Side-chain edits in a minibinder against Pep a2

The binder covers a largely hydrophobic face of a β-sheet in Pep a2, together with the sheet's exposed edge. The 74-residue design pairs its first strand with that edge and lays its first helix across the face. All structures and binding effects described here are computed, not measured.

Target sequence: MKTAVPCYYHLDVEVSPERVVQVSRILAAHLRYWDLETLVEPVRRGAEMLLRAIDTHATDKNTSIEMWWNGQHLITAVGDNDRALRPDRELRDCLRHLAAMSDGWGCCATGNGSKVIWFSQRARAAERAPLVPAAPAPSLREARRVPRAVPVTAPAETAPAREGVLEGAR

Starting binder: SEKLYFYYGGEIDPELFLRFQAYLLLRLLKANKDKDRNAPVVAIDDDGTEYEYSASDFGIDPDNISESTLKKFL

A model of the two together, with the target as the first chain:
Amino acid sequence: MKTAVPCYYHLDVEVSPERVVQVSRILAAHLRYWDLETLVEPVRRGAEMLLRAIDTHATDKNTSIEMWWNGQHLITAVGDNDRALRPDRELRDCLRHLAAMSDGWGCCATGNGSKVIWFSQRARAAERAPLVPAAPAPSLREARRVPRAVPVTAPAETAPAREGVLEGAR
Amino acid sequence: SEKLYFYYGGEIDPELFLRFQAYLLLRLLKANKDKDRNAPVVAIDDDGTEYEYSASDFGIDPDNISESTLKKFL
Repeated sequence: MKTAVPCYYHLDVEVSPERVVQVSRILAAHLRYWDLETLVEPVRRGAEMLLRAIDTHATDKNTSIEMWWNGQHLITAVGDNDRALRPDRELRDCLRHLAAMSDGWGCCATGNGSKVIWFSQRARAAERAPLVPAAPAPSLREARRVPRAVPVTAPAETAPAREGVLEGAR
Repeated sequence: SEKLYFYYGGEIDPELFLRFQAYLLLRLLKANKDKDRNAPVVAIDDDGTEYEYSASDFGIDPDNISESTLKKFL
């Protein structure tokens, strides 16, 4: 089995229009150093969009950026702590754009405004990791569905022994 | 009232998703000064359906979060 050669990069920045350009160039340089040229454009586009949203809407412009390459997927994550920048309001259009341009996307947020917005790309279309030893699947207590008048009942093929996997993650 | 929220979508390898979700949860719990480490996590998919779980559902002790714990999910 080939070892993971995980590449990780972390940058803290106080966002400004000049910093958006600088960060975009830095990320491109690191992706090229990692031999991930095909990912440069989508990563730059996603990162610039998030940073411009922070520049426009956030009072606290201190931001963290992480890139994580695990040999198959690149994940780009932007961390923010400003309450004025909400995933369901100011970031809503960003999340829609990320959904359209990435293989996976999401936002993890607390009620006090700390959040990480992330998006992912595979290095090559269709290539998937071989089966690796699974991390322990979470043991979900019964998932609580919020009513949206959705008529769909339980998914048929979830492993029935214990609920340990997020339904959306299948 | 201090819930952790995960909004997510797209096509994702399920095992990678669980690892990365656990990593983000741990990162936010470590940085959060509010101290409610047992707060529920709410995952929200593209359809707006919510799923509730906790850090212990990932096998994580929320009272004992360290850098070595974070590295397990990288």

Each variant is built on and compared with the current lead, initially the starting binder. Edits carry forward only when a variant becomes the lead.

1. Y5K replaces a first-strand tyrosine whose backbone hydrogen-bonds to target Ala109. Carrying Y5K, the modelled complex appears about as stable as the current lead's. Lysine keeps the bond, suggesting that the backbone matters more here than the side chain.

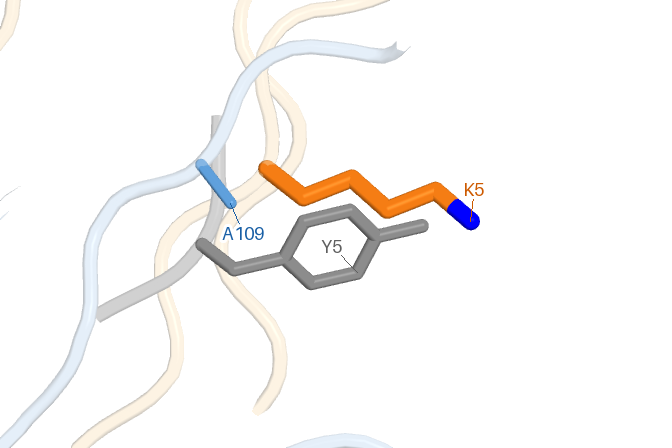
Y5K beside target Ala109, with the old side chain gray, the new one orange and target residues blue. Dashes in these pictures mark polar contacts in a single prediction; only those that persist from model to model count as bonds in the text.

2. Y7M changes a strand residue paired with target Cys107, and L18I a helix residue without lasting contact. Judged against the current lead, the predicted hold is neither firmer nor looser. Methionine preserves the pairing and adds contact with target Trp105, to no evident benefit, while isoleucine stays unengaged.

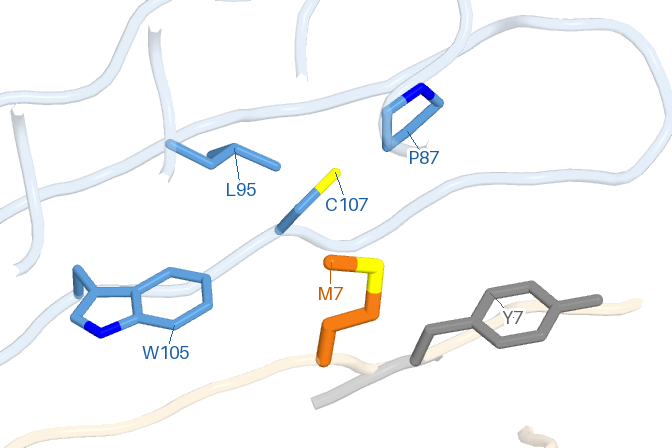
Y7M with target Pro87, Leu95, Trp105 and Cys107.

3. Y7F removes the hydroxyl from the same tyrosine opposite target Cys107. The computed verdict is an equivalent binder. Phenylalanine keeps the backbone bond and rests against target Pro87 and Cys107, so the hydroxyl seems dispensable.

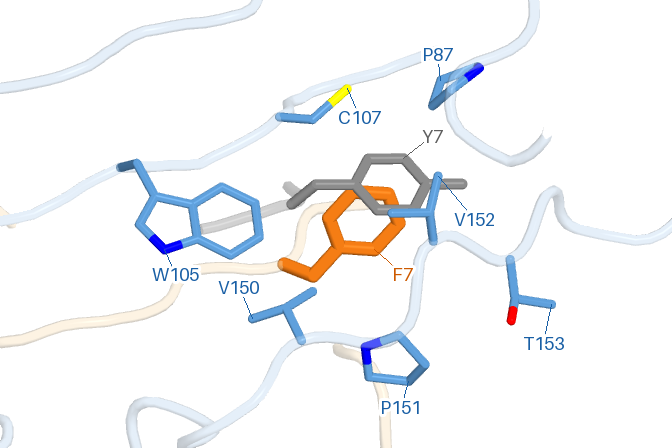
Y7F with target Pro87, Trp105 and Cys107.

4. L4I alters a strand residue lying against target Thr110, and D46L a loop residue grazing target Trp105. Predicted binding stays put. Isoleucine still meets Thr110 and the new leucine only brushes target Pro151, so probably little extra surface is buried.

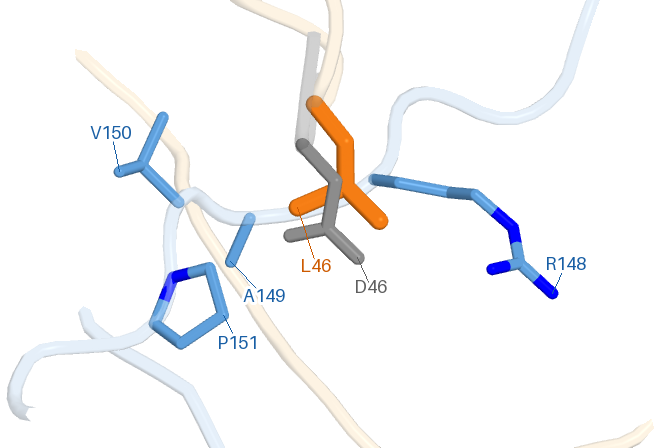
D46L with target Arg148 through Pro151.

5. L74Q replaces the binder's C-terminal leucine, which rests on target Trp68. With this edit, the modelled complex appears far more stable, and the variant becomes the lead. Glutamine lies against target Tyr8, and in the shifted pose binder Tyr8, Ile12 and Asp13 gain contacts with target Pro136, Ile75 and His73, respectively. The benefit may come from this wider reseating.

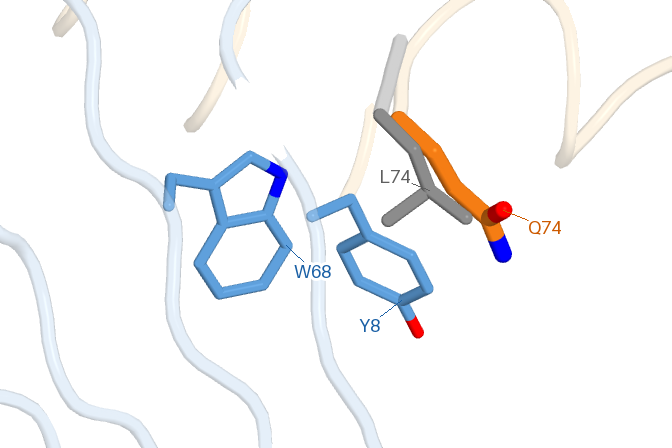
L74Q with target Tyr8 and Trp68.

6. Y7F, opposite target Cys107, is combined with P14F, at a helix proline touching target Val132. Against the current lead, the predicted hold is far looser. Neither phenylalanine keeps a stable contact, and the bond to Cys107 disappears. Y7F was tolerated in the starting binder, so loss of the rigid proline is the likelier cause, though P14F is not tested alone.

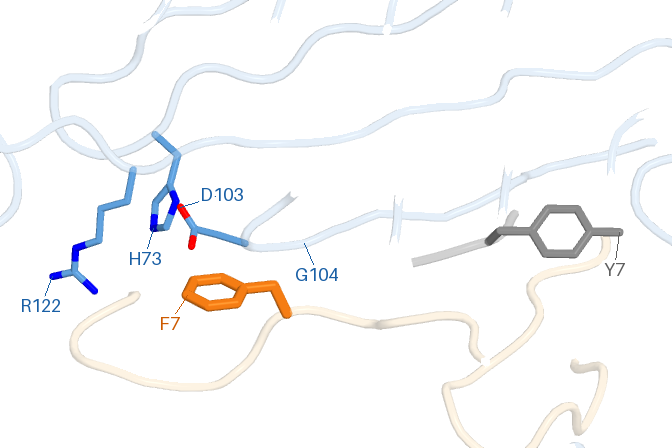
Y7F with target His73, Asp103, Gly104 and Arg122.

7. Y23K replaces a helix tyrosine that hydrogen-bonds to target Glu66 and lies against both it and Trp68. The prediction is a severely impaired binder. Lysine forms a salt bridge with Glu66 and still reaches Trp68, but binder Tyr8 and Phe17 lose target Pro136 and Trp118, respectively. A charge pair apparently cannot replace the ring's broad, rigid support.

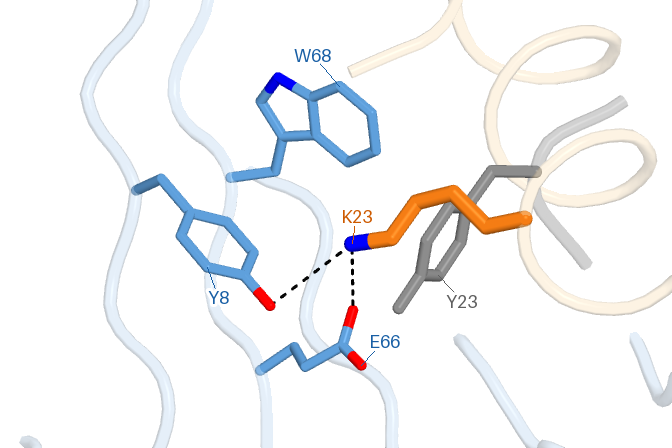
Y23K with target Tyr8, Glu66 and Trp68.

8. Q74V exchanges the terminal glutamine lying against target Tyr8. Expected binding falls sharply. Valine also touches that tyrosine, but binder Ile12, Leu16 and Tyr23 lose packing with target Ile75, Asn70 and Glu66, respectively. Since leucine also fares worse, glutamine's reach or polarity may help seat the binder.

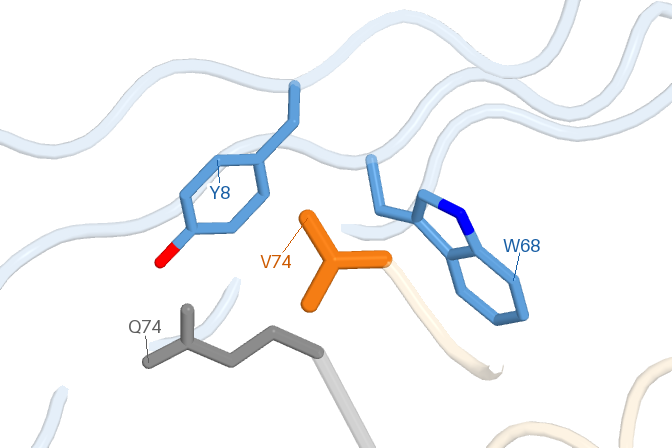
Q74V with target Tyr8 and Trp68.

9. L28Y enlarges a helix residue touching target Cys108, Thr110 and Ser114, while D46E lengthens the loop residue grazing target Trp105. Carrying both, the modelled complex appears more stable, and the variant takes the lead. Tyrosine retains only Thr110 and glutamate remains peripheral, but binder Leu4 gains target Cys108 and binder Ile12 gains target Ser120. The adjusted fit may explain the gain, which neither edit can claim alone.

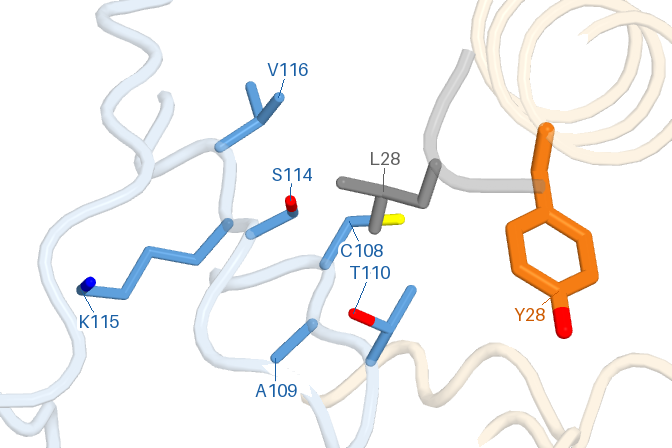
L28Y with target Cys108, Thr110, Ser114 and Val116.

10. E46L and E50W replace glutamates that merely skim target Trp105 and Val146, respectively. Relative to the current lead, the computed hold is about the same. Leucine meets target Leu166, and tryptophan adds packing and a backbone bond with Val146. These contacts lie outside the target's sheet and seem to count for little.

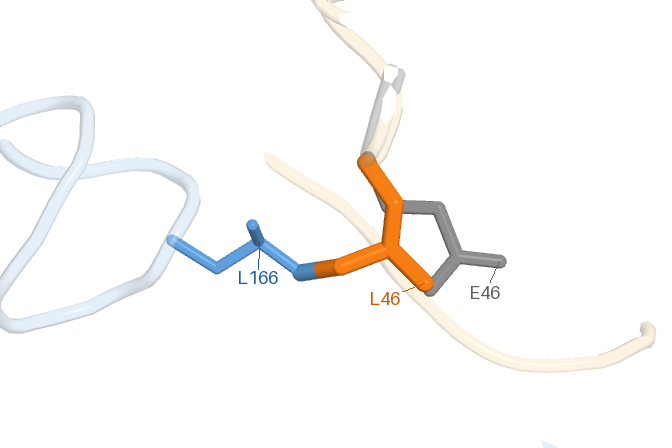
E46L with target Leu166.

11. L18F enlarges a helix residue in faint contact with target Ala137. The predicted verdict is a comparable binder. The ring settles against target Ala137 and Pro138, again suggesting that peripheral packing adds little.

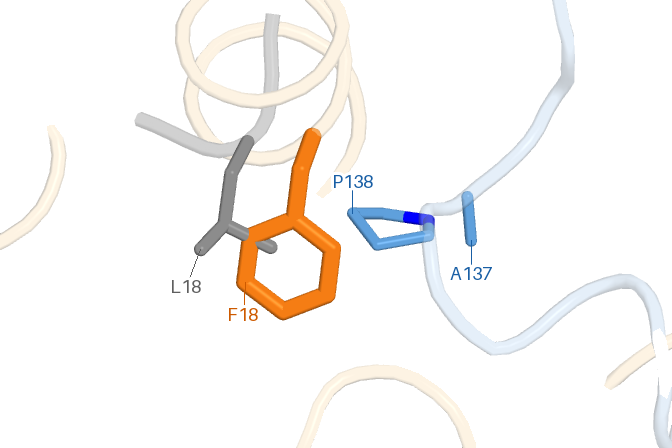
L18F with target Ala137 and Pro138.

12. E11W changes a loop residue that makes backbone bonds to target Asp103 and Gly104 and touches target Leu131, Val132 and Pro133. Computed binding holds level. Tryptophan retains all these contacts, consistent with a position that works mainly through its backbone.

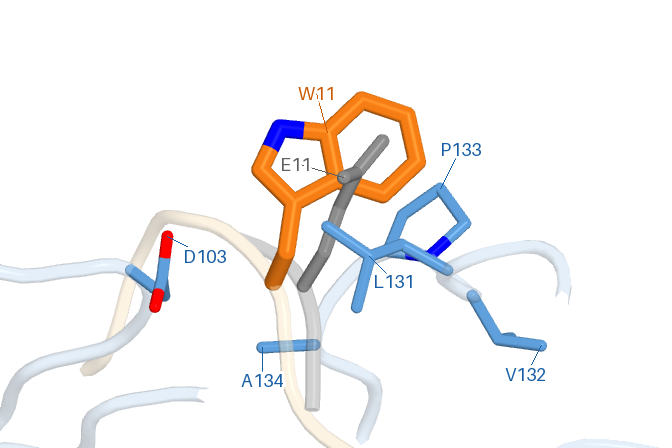
E11W with target Asp103 and Leu131 through Ala134.

13. D13R reverses the charge of a loop residue that hydrogen-bonds to target Asn70 and touches His73, while L18V shortens the leucine skimming target Ala137. With both, the modelled complex appears far less stable. Valine meets target Pro138, and arginine keeps His73 and bonds to target Gln72 but sits near target Arg122. Binder Glu11 loses its bond to target Gly104, and binder Ile12 loses packing. Charge repulsion plausibly displaces the loop, although the edits are not separated.

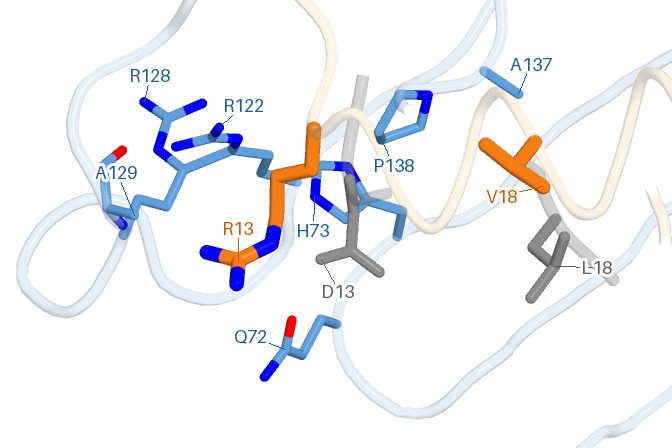
D13R and L18V with target Gln72, His73, Arg122, Ala137 and Pro138.

14. R27K swaps a helix arginine that forms a salt bridge with target Glu66. Judged against the current lead, the predicted hold is firmer, and this variant replaces it. Lysine keeps the bridge in the same pose, so the contacts do not explain the gain.

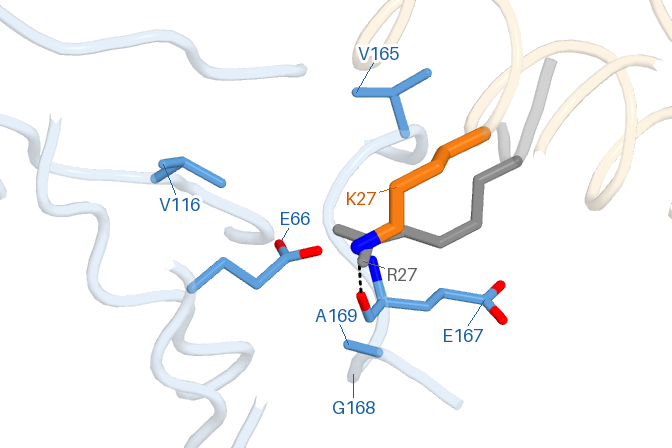
R27K with target Glu66 and Val116.

15. R19K makes the same swap at a helix residue resting on target Pro6. The computed verdict is an equivalent binder. Lysine scarcely reaches Pro6 and binder Leu16 loses it, suggesting that this contact is minor.

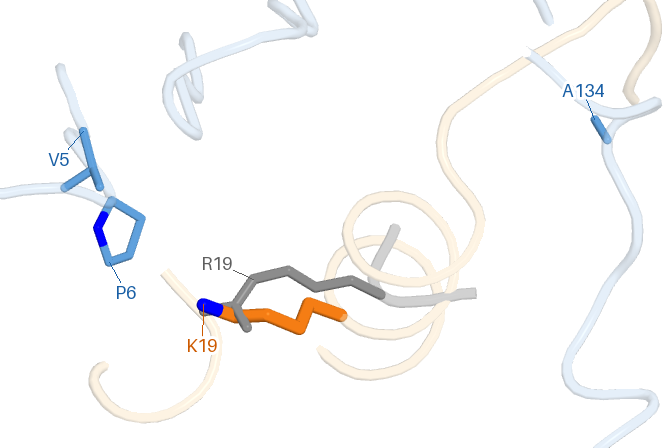
R19K with target Val5, Pro6 and Ala134.

16. Y5P replaces the strand tyrosine paired with target Ala109 and touching Ala159, while Y53I changes a third-strand residue grazing target Leu140. Predicted binding drops steeply. Isoleucine makes no lasting contact, the backbone bonds to target Ala109 and Gly104 vanish, and binder Lys27 loses its salt bridge. Proline lacks an amide hydrogen and probably disrupts strand pairing, though Y53I may contribute.

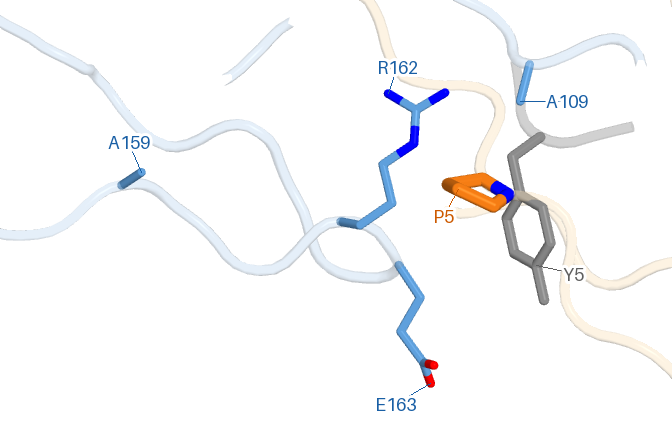
Y5P with target Ala109, Ala159, Arg162 and Glu163.

17. Y5I and Y7E replace tyrosines paired with target Ala109 and Cys107, respectively; both also touch target Ala159, and the second Pro160. Carrying these edits, the modelled complex appears more stable, and the variant becomes the lead. Both backbone bonds persist, the tyrosines' packing goes, and binder Leu4 gains target Ala109. Isoleucine's preference for strands may help, but the two contributions cannot be told apart.

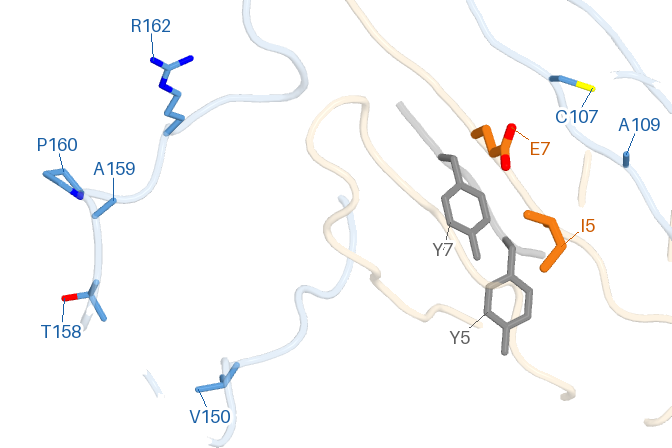
Y5I and Y7E with target Cys107, Ala109, Ala159 and Pro160.

The best design overall is variant 17, which carries Y5I, Y7E, R27K, L28Y, D46E and L74Q. It is predicted to bind far better than the starting binder, with a confidently modelled interface.

Final binder: SEKLIFEYGGEIDPELFLRFQAYLLLKYLKANKDKDRNAPVVAIDEDGTEYEYSASDFGIDPDNISESTLKKFQ

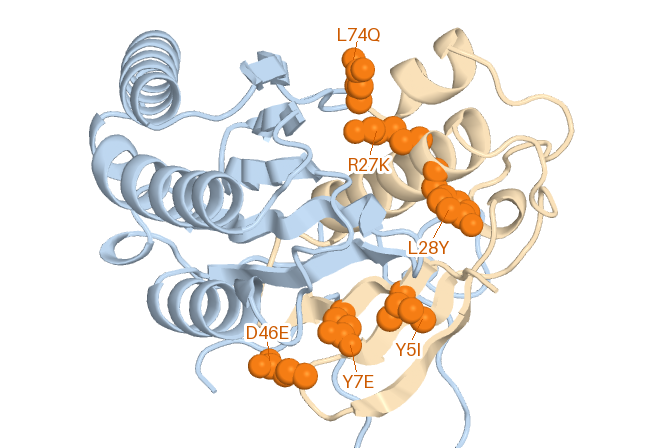
The final complex, with the target pale blue, the binder pale orange and side chains that differ from the start as orange spheres.

The predictions favor a binder that extends the target's sheet, with backbone bonds from binder positions 5, 7, 9 and 11 to the target edge between Asp103 and Ala109. Positions 5, 7 and 11 accept varied side chains provided that pairing survives. Hydrophobic binder residues Leu4, Phe6, Ile12, Leu16, Phe17, Phe20 and Leu24 cover the face around target Trp68, Ile75, Cys108, Val116 and Trp118, although most are never varied. Beside target Glu66, the preferred binder residues are tyrosine at 23 and lysine at 27. Glutamine is favored at 74, and tyrosine at 28 in combination with glutamate at 46.

The predictions argue against lysine at binder position 23 and leucine or valine at 74. Less certainly, because the edits come in pairs, they disfavor proline in the pairing strand, phenylalanine in place of binder Pro14, and positive charge at 13 near target Arg122. Extra hydrophobic contact from binder positions 18, 46 and 50 brings no predicted gain.